A tryptophan on a loop, with an aspartate on one side and a tyrosine on the other, is the most distinctive residue at this site on a TetR family transcriptional regulator from Micrococcales. The starting design is a 69-residue minibinder with three helices. Every structure and every effect on binding described here comes from computation, and none from experiment.

Target sequence: MGVARVISEAGVAKATLYAHFSSKEDLVRAYLERQAERSEREIDSLERRGVHGGLLIRAVFDLAAAAAAQDWYAGCCFIAAAAEHLDDSGGISRVLADQRQSLLQRFDRCLDDSDPRSRDRIARQLMALLDGAKIASLEEGASAFDAVIPLVDLLATGTALAAPAEELRL

Starting binder sequence: SNLADMSTTSRVIAMMLLDEVGDNIGSEELREELKDILKMVKKADDEESYKKIAKKLMKVIEKIEEAEQ

The tryptophan is the target's Trp72. Nearby target helices present hydrophobic Leu27 and Tyr31 and positively charged Lys24 and Arg38. All substitutions are in the binder, and each trial builds on the current lead, initially the starting design.

## Trial 1: positions 11 and 19

On the first helix, Arg11 grazes the target's Ala74 and Glu84, while Asp19 forms a salt bridge with the target's Arg38. What does Arg11Ile + Asp19Glu do?

The modelled interface deteriorates, and the variant has no reliable placement. Glutamate keeps the charge but reaches farther, while isoleucine removes a charge near the target's Glu84. Either could be responsible.

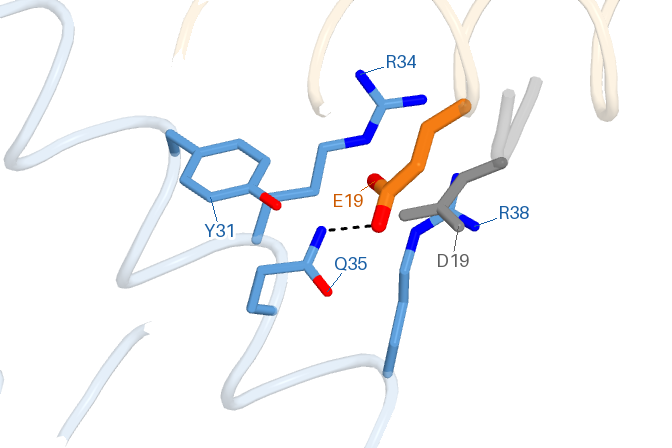
Asp19Glu near the target's Tyr31, Arg34, Gln35 and Arg38, with the old side chain gray, the new one orange and target residues blue. Here and below, any dashes link polar atoms that lie close in one sampled model; some don't hold up in repeat predictions, and the text doesn't count them.

## Trial 2: positions 11 and 20

Glu20, also on the first helix, hydrogen-bonds to the backbone of the target's Val3 and Ala4. How does Arg11Lys + Glu20Met fare, given Arg11's light contacts?

It makes the modelled interface deteriorate, leaving the binder's position uncertain. Lysine preserves the positive charge, but methionine is a poor hydrogen-bond acceptor, so losing the backbone bonds is a plausible cost.

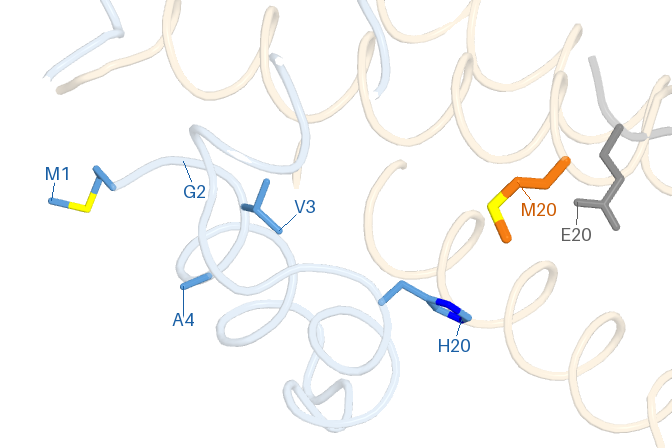
Glu20Met with the target's Gly2, Val3, Ala4 and His20.

## Trial 3: positions 5, 23 and 53

The first helix's Asp5 and Asp23 form salt bridges with the target's Lys24 and Arg38, respectively. Ile53, on the third helix, has no lasting target contact. What follows from Asp5Ser + Asp23Asn + Ile53Thr?

The modelled interface deteriorates, and no dependable pose emerges. Neutralizing both aspartates probably weakens attraction to this basic surface, though threonine could also disturb the binder's own packing.

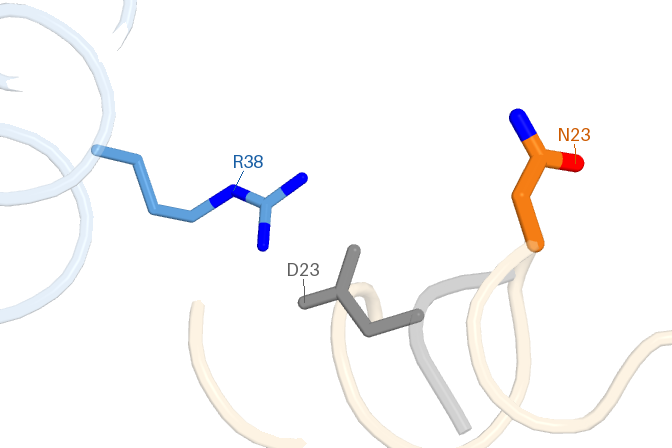
Asp23Asn beside the target's Arg38, with the variant overlaid on the earlier design's pose.

## Trial 4: positions 13 and 20

Ile13, midway along the first helix, rests against the target's Leu17, Phe21 and Leu27, and Glu20 bonds to the target's backbone. What happens with Ile13Val + Glu20Met?

Again the modelled interface deteriorates, with the docking unresolved. Valine is one carbon smaller and may underfill the hydrophobic patch, but its effect cannot be separated from methionine's.

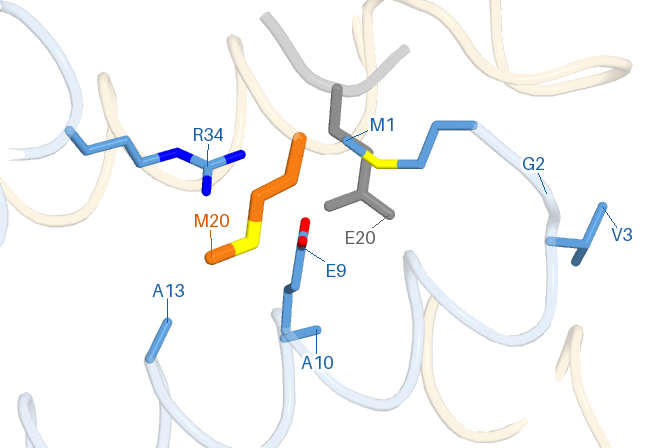
Glu20Met with target residues including Met1, Gly2, Val3 and Arg34.

## Trial 5: positions 17, 39 and 62

The binder's Leu17 touches the target's Ala4. Lys39 on the second helix pairs with the target's Asp71, and Glu62 on the third with the target's Lys14. How does Leu17Gln + Lys39Arg + Glu62Arg compare?

The modelled interface deteriorates, and the new contacts cannot be trusted. Arginine at 62 may repel the target's Lys14, while glutamine makes a hydrophobic contact polar. Lys39Arg at least conserves charge.

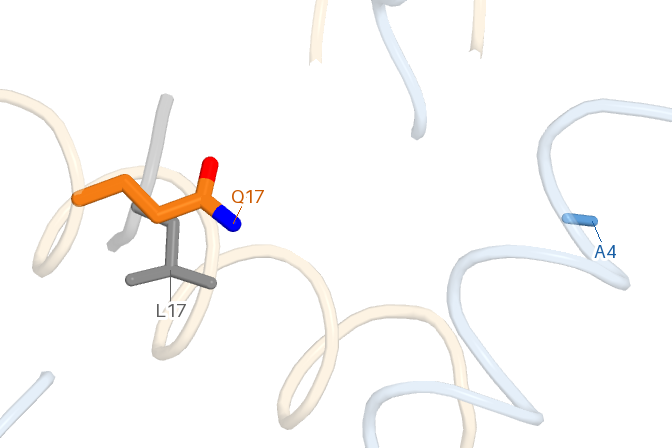
The binder's Leu17Gln beside the target's Ala4.

## Trial 6: positions 50 and 61

On the third helix, Tyr50 brushes the target's Tyr18, and Ile61 lightly meets the target's Ala4, Ile7 and Ser8. What comes of Tyr50Met + Ile61Leu?

The modelled interface deteriorates, with no settled binding arrangement. Such faint contacts do not explain the result, so the pair may act through packing within the binder.

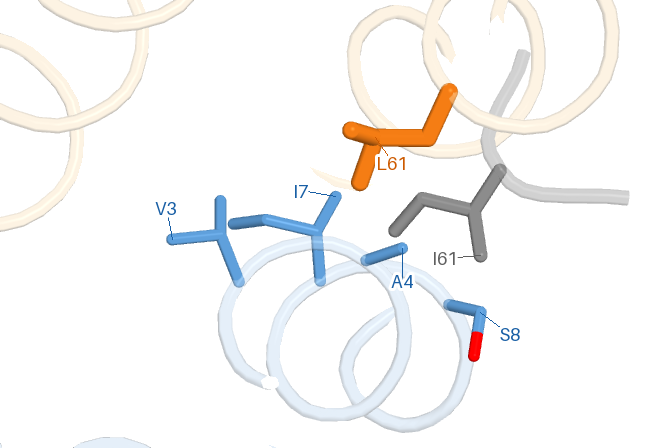
Ile61Leu near the target's Val3, Ala4, Ile7 and Ser8.

## Trial 7: positions 4 and 57

The binder's Ala4, on the first helix, makes no regular target contact, while Leu57 on the third leans on the target's Leu17. What is the effect of Ala4Tyr + Leu57Trp?

With these two aromatics, the modelled interface deteriorates and placement is doubtful. Both add bulk, and tryptophan may crowd a spot that leucine already fills.

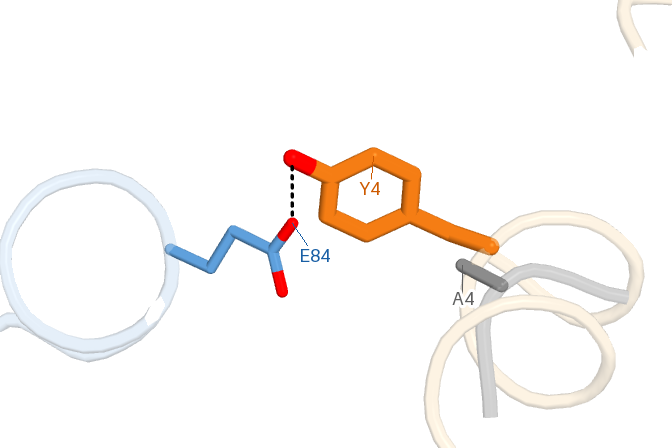
The binder's Ala4Tyr near the target's Glu84.

## Trial 8: positions 5, 20 and 35

Asp5 pairs with the target's Lys24, Glu20 bonds to the target's backbone, and Lys35 on the second helix lies against the target's Trp72. Where does Asp5Arg + Glu20Met + Lys35Met leave the design?

The modelled interface deteriorates, without a credible pose. Arginine facing lysine suggests repulsion. Glu20Met has now appeared repeatedly in losing variants, but always with other substitutions.

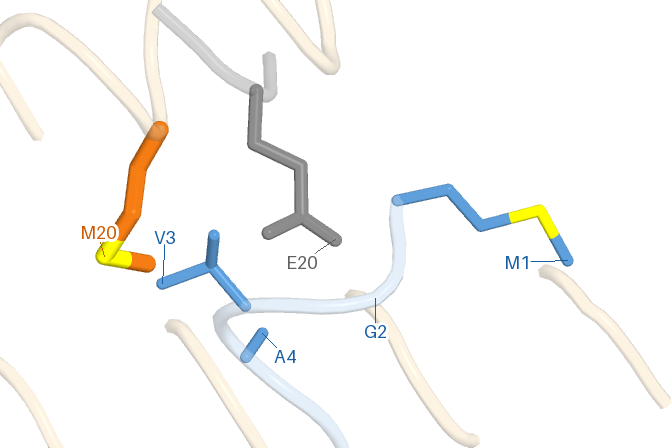
Glu20Met near the target's Met1, Gly2, Val3 and Ala4, with the variant overlaid on the earlier design's pose.

## Trial 9: positions 9 and 68

Thr9, on the first helix, sits against the target's Tyr18. Glu68, near the binder's end, has no persistent partner. What does Thr9Ile + Glu68Asp bring?

The modelled interface improves greatly, and this variant becomes the current lead. Ile9 keeps the contact with the target's Tyr18 and adds Phe21 and Leu27, while Asp68 only grazes the target's Arg5. Elsewhere, the binder's Glu20, Lys42 and Tyr50 gain contacts with the target's Gly2, Trp72 and Tyr18, respectively. Replacing threonine's hydroxyl with hydrocarbon probably suits this oily patch, although isoleucine is not tested alone.

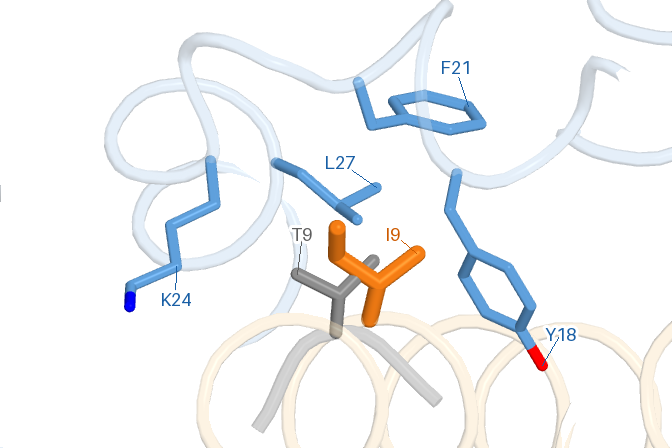
Thr9Ile among the target's Tyr18, Phe21, Lys24 and Leu27.

## Trial 10: positions 5 and 12

Asp5 still bridges to the target's Lys24, and the binder's Val12, two turns along, nestles against the target's Leu27 and Tyr31. How does Asp5Asn + Val12Ile perform?

The modelled interface deteriorates sharply, and the binder cannot be placed with confidence. Asparagine resembles aspartate in shape but lacks its charge, making the salt bridge a suspect. This pair alone cannot clear isoleucine.

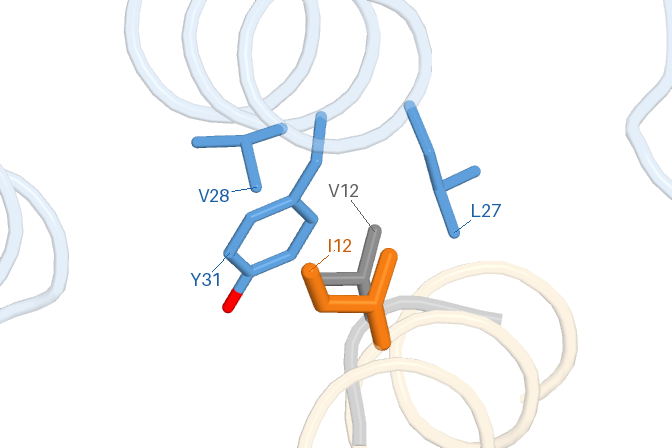
The binder's Val12Ile beside the target's Leu27, Val28 and Tyr31.

## Trial 11: positions 58 and 65

On the current lead's third helix, Met58 contacts the target's Ile7, Ala13 and Lys14. Glu65 touches the target's Ser8 and forms a salt bridge and backbone hydrogen bond with Arg5. What results from Met58Gln + Glu65Asp?

The modelled interface holds about steady, so the current lead stays. The binder shifts: Gln58 hydrogen-bonds to the backbone of the target's Gly11 and touches its Val12, while Asp65 merely skims the target's Ala15. The first helix loses some contacts with the target's Tyr18 and Phe21. So much rearrangement at little cost suggests that the third helix's contacts are replaceable.

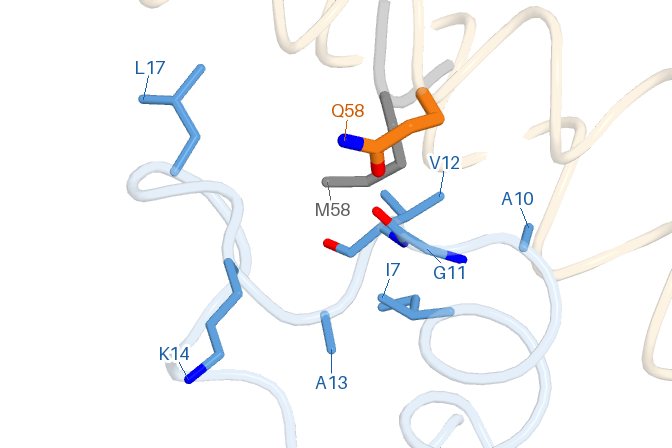
Met58Gln near the target's Ile7, Gly11, Val12, Ala13 and Lys14.

## Trial 12: positions 5 and 11

Asp5 pairs with the target's Lys24, and Arg11 just reaches the target's Ala74. What about Asp5Leu + Arg11Glu?

The modelled interface deteriorates severely, leaving no trustworthy pose. Every replacement tried for Asp5 removes its negative charge and accompanies a loss, which suggests the salt bridge matters. Variants at Arg11 also all lose, so the blame may be shared.

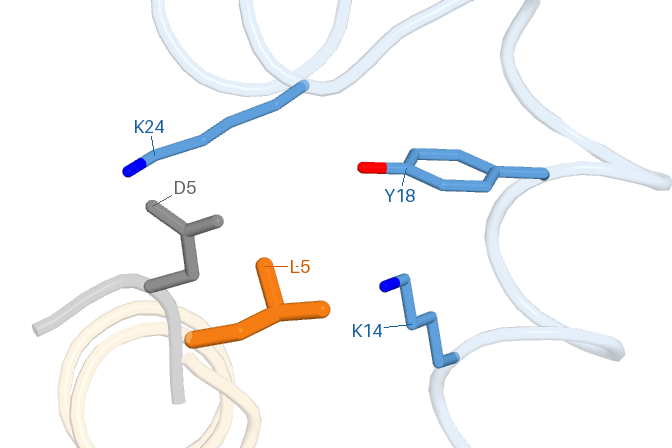
Asp5Leu with the target's Lys14, Tyr18 and Lys24.

## Trial 13: positions 12, 19 and 58

The binder's Val12 meets the target's Leu27 and Tyr31, Asp19 bridges to the target's Arg38, and Met58 touches the target's Ile7, Ala13 and Lys14. What does Val12Ile + Asp19Gln + Met58Glu do?

The modelled interface improves, and all three substitutions enter the current lead. Ile12 additionally reaches the target's Val28. Gln19 gives up the salt bridge but still lies against the target's Arg38 and hydrogen-bonds to Gln35. Glu58 has no stable contact, and the first helix loses its contacts with the target's Phe21 and a hydrogen bond to Tyr18.

Fuller packing and the new hydrogen bond may outweigh these losses. Unlike the equally long glutamate of trial 1, glutamine can donate hydrogen bonds as well as accept them. Isoleucine's tolerance here also points toward Asp5Asn as the problem in trial 10.

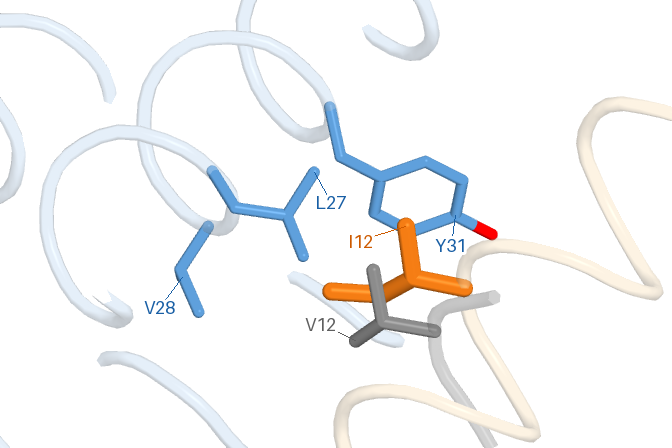
The binder's Val12Ile with the target's Leu27, Val28 and Tyr31.

## Trial 14: positions 9, 18, 39 and 42

Ile9 now touches the target's Leu17 and Leu27. The binder's Leu18, Lys39 and Lys42 all contact the target's Trp72, with Lys39 also bridging to the target's Asp71 and Lys42 bonding to the backbone of Asp71 and Tyr73. How does Ile9Leu + Leu18Ile + Lys39Leu + Lys42Arg fare?

The modelled interface deteriorates steeply, and the pose becomes uncertain. Leucine at 39 cannot form a salt bridge, and the other substitutions reshape existing contacts. A disturbed grip on the loop is plausible, but no single cause is established.

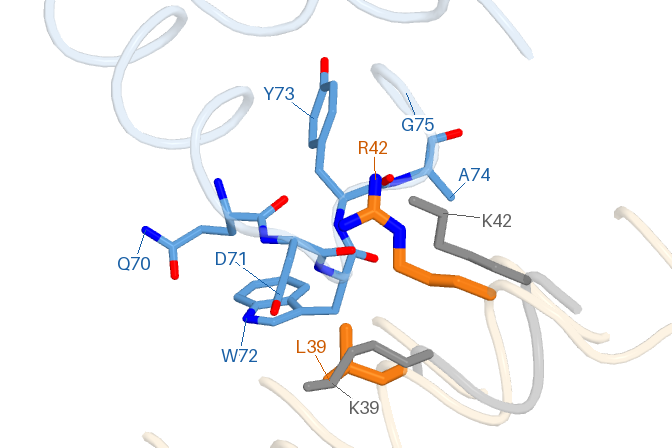
Lys42Arg and Lys39Leu beside the target's Asp71, Trp72 and Tyr73, with the variant overlaid on the earlier design's pose.

## Trial 15: positions 18, 20, 31 and 68

The binder's Leu18 rests on the target's Trp72. In the current lead, Glu20, the second helix's Arg31 and Asp68 all lack consistent target contacts. What follows from Leu18Tyr + Glu20Lys + Arg31Ile + Asp68Glu?

Here the modelled interface improves, and the variant takes over as the current lead. The binder's Tyr18 keeps the tryptophan contact, Lys20 skims the target's Arg34, and Ile31 and the restored Glu68 find no regular partners. The pose shifts, separating Met16 from the target's Arg34 and Lys42 from Trp72. Aromatic packing may help, though the substitutions share the credit. Glu20 has already lost its backbone bonds, which may explain why it is now replaceable.

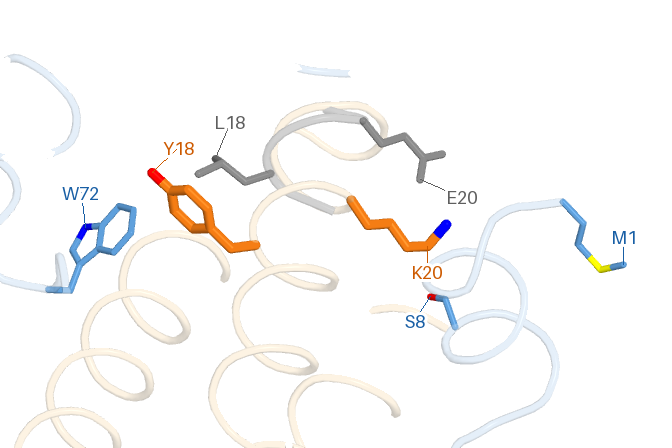
The binder's Leu18Tyr and Glu20Lys with the target's Met1, Ser8 and Trp72.

## Trial 16: positions 4, 50 and 64

The binder's Ala4, and Tyr50 and Ile64 on its third helix, have no lasting target contacts. What happens with Ala4Ser + Tyr50Phe + Ile64Val?

The modelled interface is essentially unchanged, and the current lead stands. Ser4 just reaches the target's Glu84, while Phe50 and Val64 remain unengaged. These modest substitutions probably lie too far outside the interface to matter.

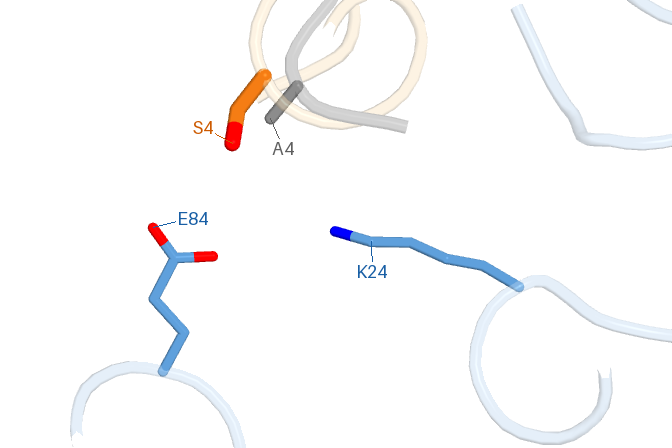
The binder's Ala4Ser near the target's Lys24 and Glu84.

## The resulting design

The best design comes from trial 15 and carries Thr9Ile + Val12Ile + Leu18Tyr + Asp19Gln + Glu20Lys + Arg31Ile + Met58Glu. Its modelled interface improves greatly on the start and is confidently predicted, with only the first two helices in steady contact.

Final binder sequence: SNLADMSTISRIIAMMLYQKVGDNIGSEELIEELKDILKMVKKADDEESYKKIAKKLEKVIEKIEEAEQ

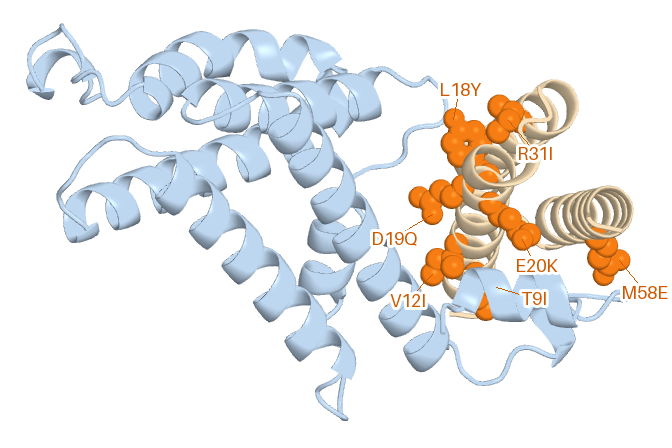
The final complex, with the target pale blue, the binder pale orange and side chains that differ from the start as orange spheres.

## What this target wants

The predictions favor a hydrophobic face on the first helix: Ile9, Ile12, Met15 and Met16 cover the target's Leu27, Val28 and Tyr31. Acids flank that face, with Asp5 pairing with the target's Lys24 and Asp23 with its Arg34 and Arg38. A neutral amide at binder position 19 hydrogen-bonds to the target's Arg34 and Gln35.

Around the target's Trp72, they favor aromatic or long side chains, supplied by the binder's Met15, Tyr18, Lys35, Leu38 and Lys39. Lys39 also pairs with the target's Asp71, Lys42 bonds to that loop's backbone, and Arg11 rests on the target's Ala74.

Although no substitution is tested alone, the predictions argue against removing the negative charge at binder positions 5 and 23, or replacing Arg11 or Lys39. The third helix appears more tolerant once it leaves the interface.